The target was a cytosolic protein from Aneurinibacillus, or possibly one domain of it, and the starting binder was a 93-residue helical miniprotein.

Target sequence: MSQHGDWTFLYDHKEETTTRYVSFIGEEGRYDIAIIKTKNFYGKSLVLNILTHRMAILGQKDLDEPGYLEEAFNMTEEEANELREFLRLSI

Starting binder: NDSVFNPNLSPEEIKEKFEKAQKLFKELEEKLEKVSAKKRQKYLDDIIFLFPTFPYIKEQYEKFKKGEVDPKYMALLLFVFLVKAVELLKKLQ

Here is the predicted structure of the unmutated complex.
């Protein structure tokens, strides 16, 4: 094996990324998210909800898919609409 | 063929498997761009595994060509990727 130590890696890939951590209070709720700009997902961002540990791979068109943000992040339509507006400016 | 692990691939067989992996990764990128976000979310775990995996395989294959990677390890990496990539492509049909 070309590995050393006790592990066999199926991958060990390093990427330099920009990660934005943001916590904000809107009219509908509080949002604590990390937005990871990466080359790994065909031009889309990885968005993590820090409090719920839910995540999604998001591009601009995905933000407009009906019902998607609500389901992916387990939030109300009102909360999803508010998060969508923030994410349009951020991903 | 690709569903059975063979640790004793020749260098030419490893090259052929790498070229197939490269082709399948491109097919995955194109397919995932076209499917709905909800469908991508259903297979998020598979995507998160496969997408860092291919760049790593590419790095290892360059080292393999220089004699710096154990052929059995290179064969393992290619096997795992190819099995998982084919399975995900089938799920996306």
């Amino acid at each position: 094996m070309s590995q050393h130590g006790d592990w066999t890696f199926l991958y060990d890939h390093k990427e330099e990324t920009t990660t934005r951590y943001v916590s904000f209070i809107g009219e509908e709720g509080r949002y604590d998210i990390a937005i990871i700009k990466t080359k790994n997902f065909y031009g889309k961002s990885l968005v993590l909800n820090i409090l719920t540990h839910r995540m999604a791979i998001l591009g601009q068109k995905d933000l407009d898919e009906p019902g998607y943000l609500e389901e992916a992040f387990n939030m109300t339509e009102e909360e999803a609409n508010e998060l969508r507006e923030f994410l349009r400016l951020s991903i | 063929n690709d569903s059975v692990f063979n640790p004793n691939l020749s260098p030419e067989e490893i090259k052929e498997k790498f070229e197939k992996a490269q082709k399948l990764f491109k097919e995955l990128e194109e397919k995932l761009e076209k499917v709905s976000a909800k469908k991508r979310q259903k297979y998020l775990d598979d995507i998160i595994f496969l997408f860092p995996t291919f760049p790593y395989i590419k790095e290892q294959y360059e080292k393999f060509k220089k004699g710096e990677v154990d052929p059995k390890y290179m064969a393992l990496l290619l096997f795992v990727f190819l099995v998982k990539a084919v399975e995900l492509l089938k799920k996306l049909q």

The target's site combined a strand surface around M55, A56 and I57, an aromatic loop bearing F41 and Y42, a loop running through L10 and Y11, and the region from D62 to A72. The binder's second helix supplied most of the contacts. All structures and outcomes were computational predictions and may not reflect real binding. Below, residues belong to the binder unless assigned to the target.

## Round 1

L32V/Y56S/E68R was predicted to bind worse than the starting design. V32 still touched target Y42, and position 68 had no steady contact. S56 gained a backbone hydrogen bond to target D12 but lost the tyrosine's packing against target L10 and D12, suggesting that the bond was poor compensation for the ring.

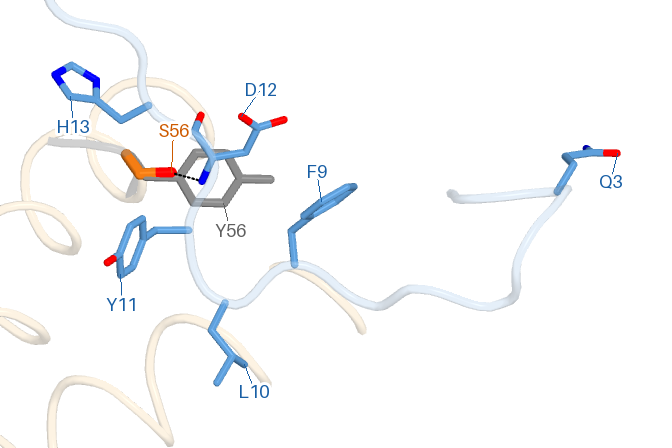
Y56S beside target L10, Y11 and D12, with the old side chain gray, the new one orange and target residues blue. Here and below, any dashes link polar atoms that lie close in one sampled model; the text goes by what most predictions agree on, which may be fewer bonds.

## Round 2

When L44A/I47V/F49L was modeled, the complex was destabilized. V47 shifted from target F41 to I57, while A44 lost target M55 and only grazed I57. L49 lost target L10 and scarcely reached Y11. The smaller side chains probably left hydrophobic surface uncovered.

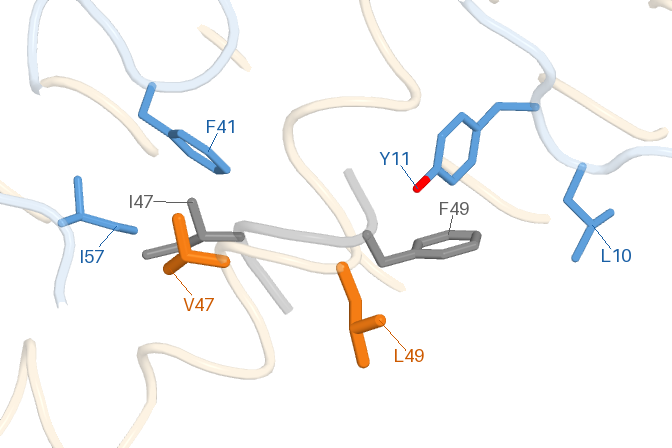
I47V and F49L with target L10, Y11, F41 and I57.

## Round 3

For L32V/L44Y/Y73F, the predicted verdict on binding was strongly unfavorable. V32 and Y44 kept their partners, but nearby I47 and I48 lost contact with target F41 and M55, respectively, perhaps through crowding by the tyrosine. F73, lacking a hydroxyl, lost the hydrogen bond to the backbone of target F9, along with packing against target M1.

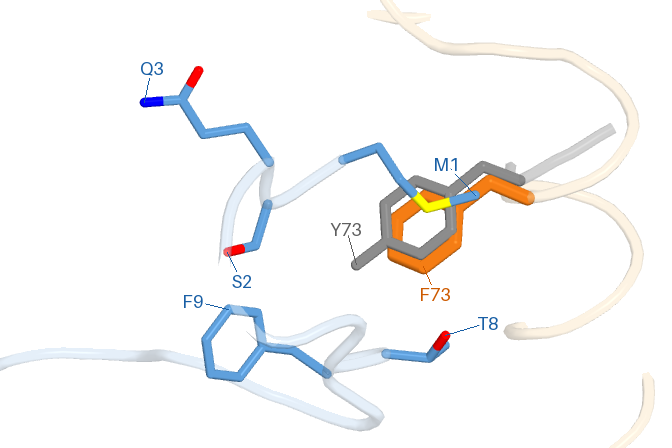
Y73F with target M1, T8 and F9.

## Round 4

The predicted effect of Q41L/D70E/L77R was much weaker binding. Q41 had hydrogen-bonded to target Y68 and the backbone of target M55, which leucine could not do despite packing against target Y68, E71 and A72. R77 traded nonpolar contact with target L10 for a backbone hydrogen bond to target F9, and E70 made no steady contact.

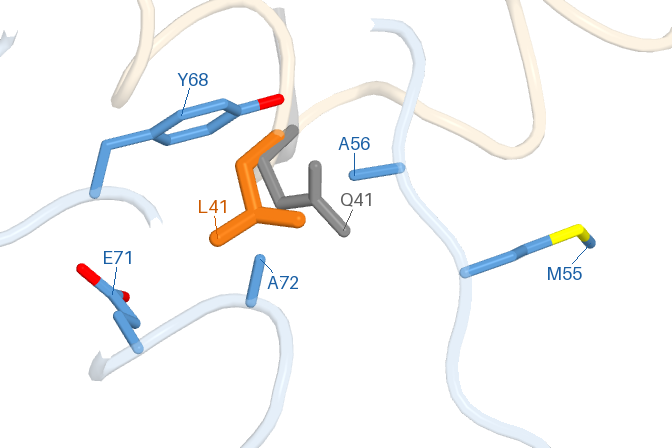
Q41L with target M55, A56, Y68, E71 and A72.

## Round 5

With R40L/F51L/Y73K, the complex was expected to be far less stable. The model could not place the binder reliably, so the new contacts were unknown. The substitutions removed R40's salt bridge to target D62, F51's ring from target N40, F41 and Y42, and Y73's ring from target M1 and T8.

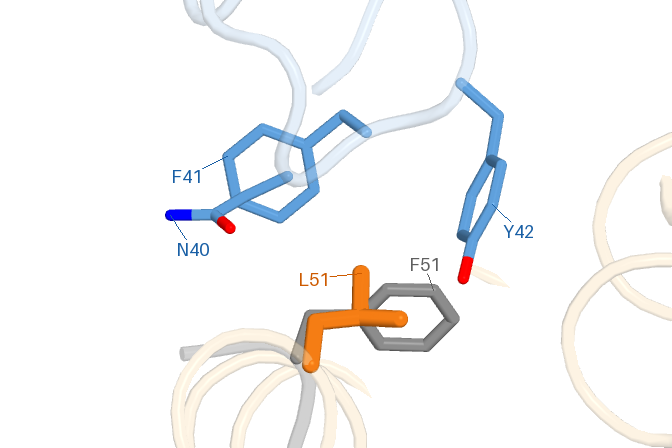
F51L with target N40, F41 and Y42.

## Round 6

P52E/T53W/L77Q fared far worse than the starting design in the prediction. E52 hydrogen-bonded to target Y11 and W53 packed against it, but Q77 retained only marginal contact with target L10, which Y56 lost altogether. The bulky tryptophan may have disturbed the fit against this loop.

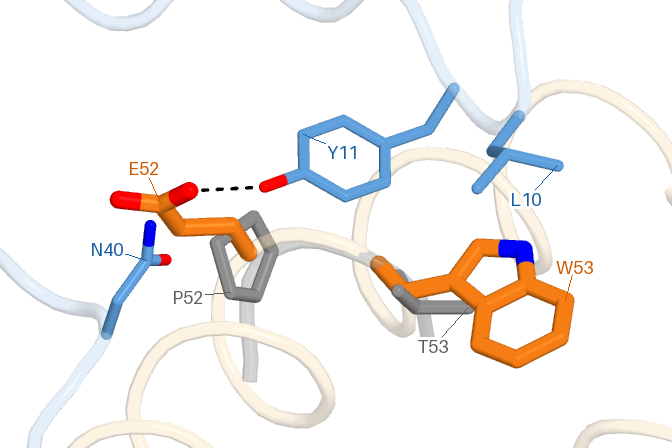
P52E and T53W with target L10, Y11 and N40.

## Round 7

When K38I/L44I/T53S was modeled, the complex was stabilized, and this design became the current lead. I38 kept the backbone hydrogen bond to target E65 and added packing against target Y68. I44 covered target A56 as well as M55 and I57, and S53 settled against target Y11, which threonine had only brushed. Closer packing plausibly explained the gain, though no single substitution could be credited.

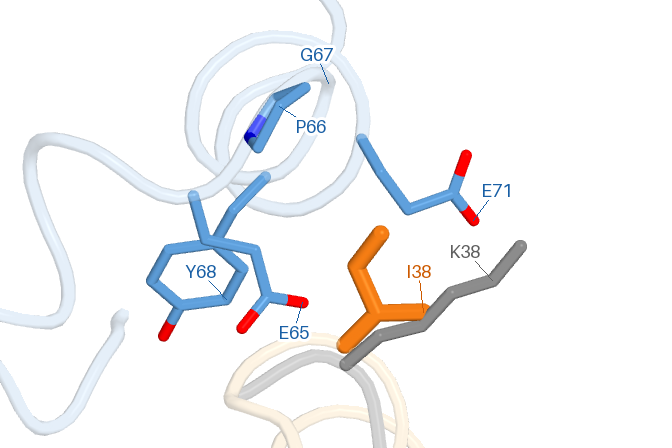
K38I with target E65, Y68 and E71.

## Round 8

The computed verdict on S36K/P55L/Q60S was neutral, leaving the current lead unchanged. K36 made fuller contact with target E65, L55 touched target H13 as proline had, and position 60 stayed off the interface. These positions appeared tolerant of the changes.

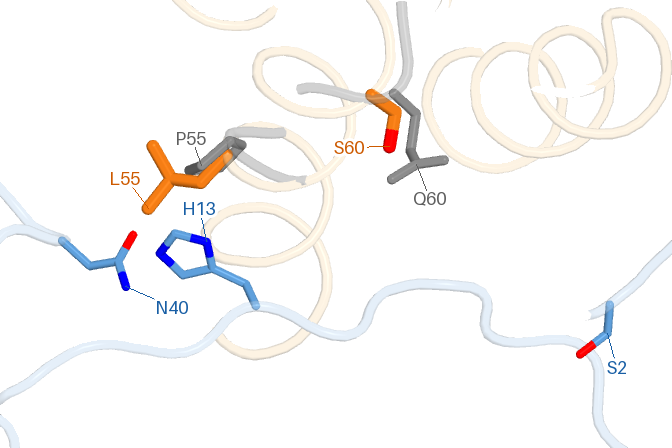
P55L and Q60S with target S2, H13 and N40.

## Round 9

F49L/S53G/Y56Q was predicted to weaken binding relative to the current lead. L49 and G53 only grazed target Y11, and Q56 kept only target D12. Both aromatic contacts with target L10 and Y11 were thus lost, supporting the inference from rounds 1 and 2 that this loop favored large rings.

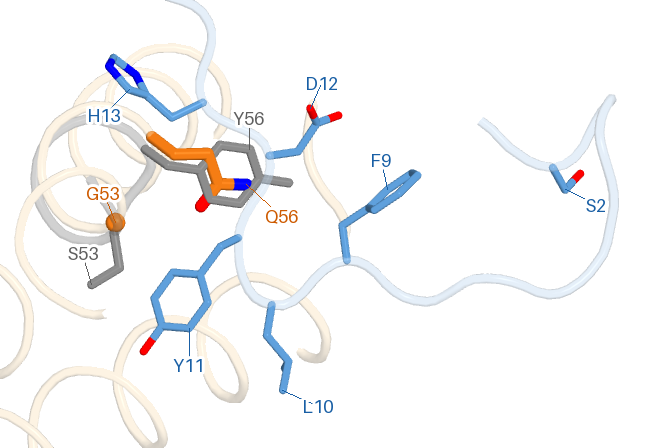
Y56Q and S53G with target L10, Y11 and D12.

## Round 10

Once the binder acquired L32W/E33L/I48L, the modeled complex was less stable. W32 extended beyond target Y42 to F41, K44 and I57, L33 lost a faint contact with target Y42, and L48 kept target F41 and M55. However, R40, I47 and F51 each lost a partner, so the tryptophan may have displaced existing packing.

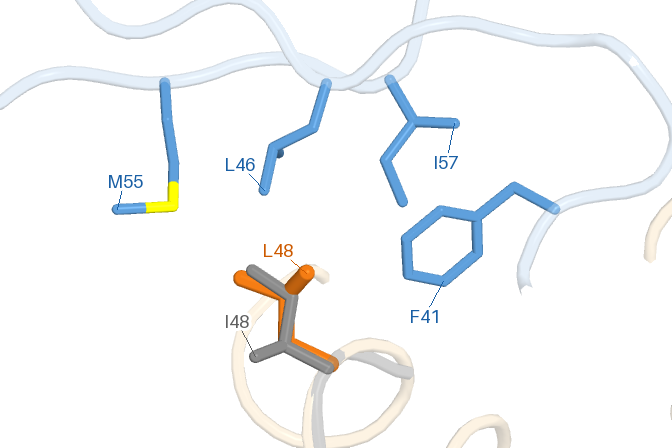
I48L with target F41, L46, M55 and I57.

## Round 11

Q41H/S53L/P55K was predicted to bind worse than the current lead. L53 still met target Y11, and K55 added a backbone hydrogen bond to target K39. H41 preserved glutamine's packing but neither of its hydrogen bonds, suggesting that polarity without the matching geometry was insufficient.

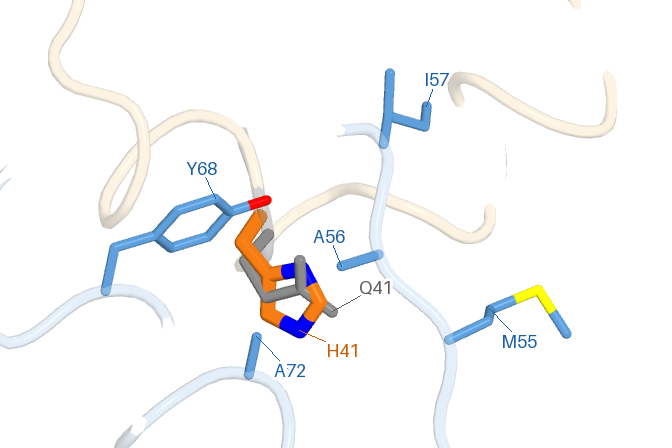
Q41H with target M55, A56, Y68 and A72.

## Round 12

When P52N/S53K/Y73D was modeled, the complex was essentially unaffected, and the current lead was retained. N52 hydrogen-bonded to target H13 and K53 to the backbone of target L10, while D73 lost all steady contact. The new bonds may have offset that loss, but Y73 was evidently dispensable in this combination.

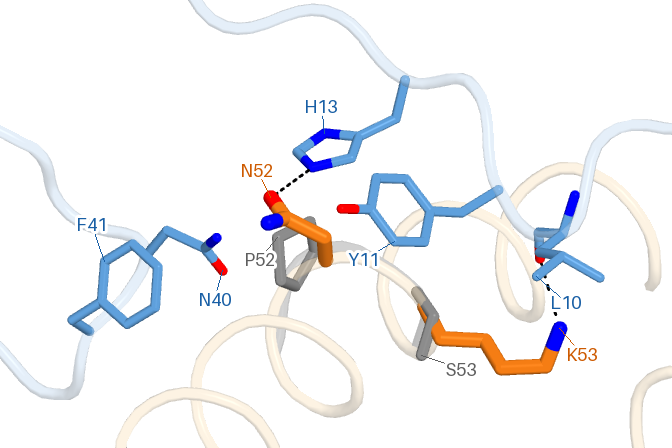
P52N and S53K with target L10, Y11 and H13.

## Round 13

For L32K/Q41H/S53T, the predicted verdict was strongly unfavorable. No dependable binding arrangement emerged, so contacts could not explain the result. T53 merely restored the starting residue, making the charge introduced beside target Y42 and the renewed loss of Q41 the likelier causes.

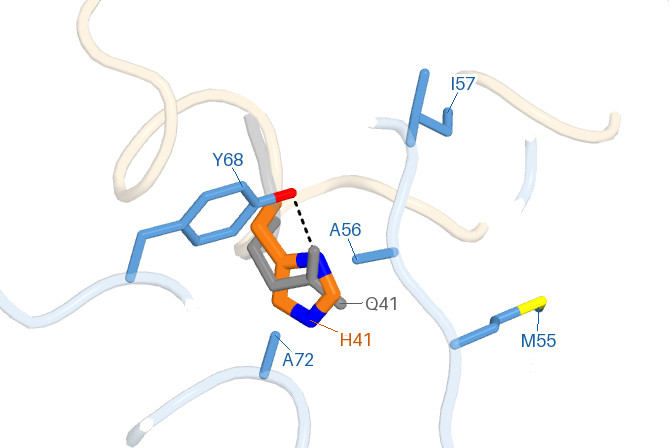
Q41H with target M55, A56, I57 and Y68.

## Round 14

The predicted effect of R40T/I47F/I48M was weaker binding. T40 lost the salt bridge to target D62 and the hydrogen bond to target Y42. F47 made only slight contact with target F41 and I57, where isoleucine had packed. M48 additionally reached target L46, apparently without compensating.

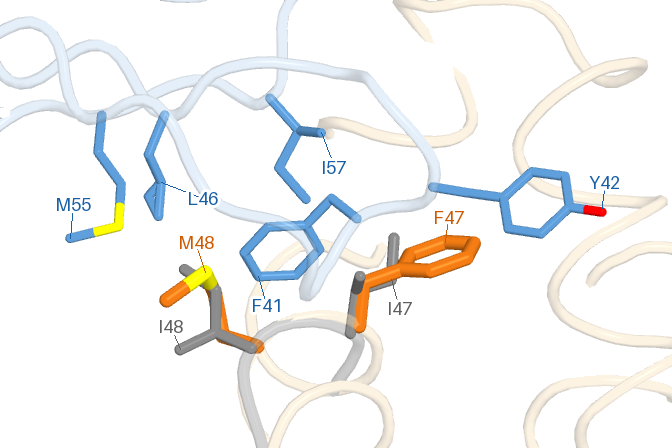
I48M and I47F with target F41, L46, M55 and I57.

## Round 15

With I44E/F51Y/Y73F, the complex was predicted to be far less stable. E44 lost target M55 and A56, and nearby Q41 lost both hydrogen bonds, consistent with a carboxylate being unsuited to this nonpolar patch. Y51 lost target F41, and F73 again lacked the bond to target F9.

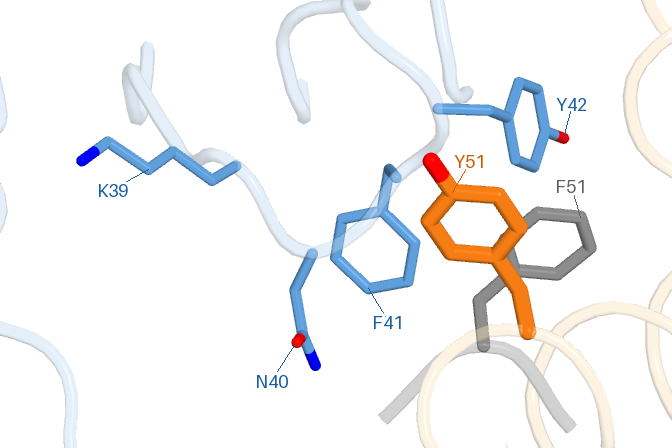
F51Y with target N40, F41 and Y42.

## Round 16

E12K/F25K/P52L improved on the current lead in the prediction and replaced it. L52 packed against target N40 as well as proline's partners, target Y11 and F41, plausibly filling the space between the two loops better. Positions 12 and 25 made no steady contact before or after, although indirect contributions could not be excluded.

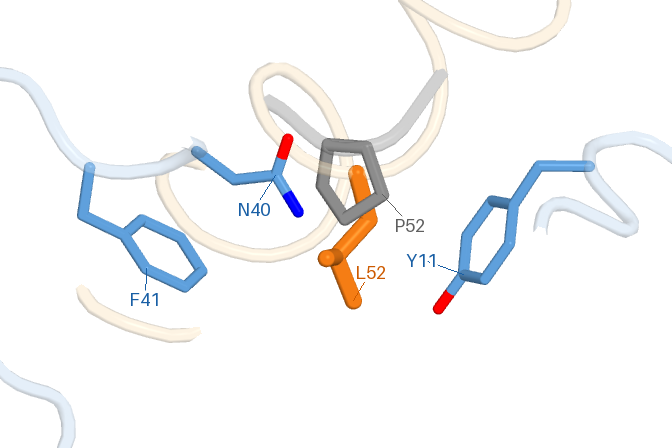
P52L with target Y11, N40 and F41.

## Requirements of the site

The best design, E12K/F25K/K38I/L44I/P52L/T53S, combined rounds 7 and 16 and was predicted, with a confidently modeled interface, to bind far better than the start.

Final binder: NDSVFNPNLSPKEIKEKFEKAQKLKKELEEKLEKVSAIKRQKYIDDIIFLFLSFPYIKEQYEKFKKGEVDPKYMALLLFVFLVKAVELLKKLQ

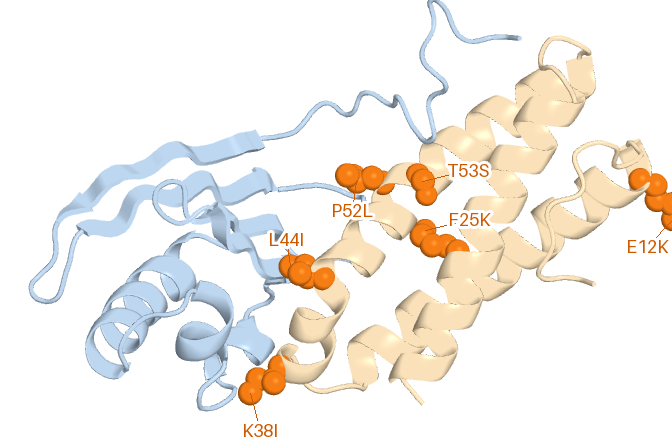
The final complex, with the target pale blue, the binder pale orange and side chains differing from the start as orange spheres.

Because substitutions came in threes, individual preferences remained inferences. The predictions favored a hydrophobic core of isoleucines at 44, 47 and 48 over target F41 and M55 to I57, with another at 38 against target Y68. They favored aromatic F49 and Y56 against target L10 and Y11, and F51 and L32 against the loop bearing target Y42. Leucine at 52 and a small serine at 53 suited target Y11, although a polar pair was tolerated, and L77 was best left nonpolar beside target L10.

The favored polar anchors were Q41, hydrogen-bonding to target M55 and Y68, and R40, pairing with target D62. The predictions argued against replacing these anchors, shrinking the aromatics at 49, 51 and 56, placing alanine, tyrosine or glutamate at 44, or introducing tryptophan at 32 or 53.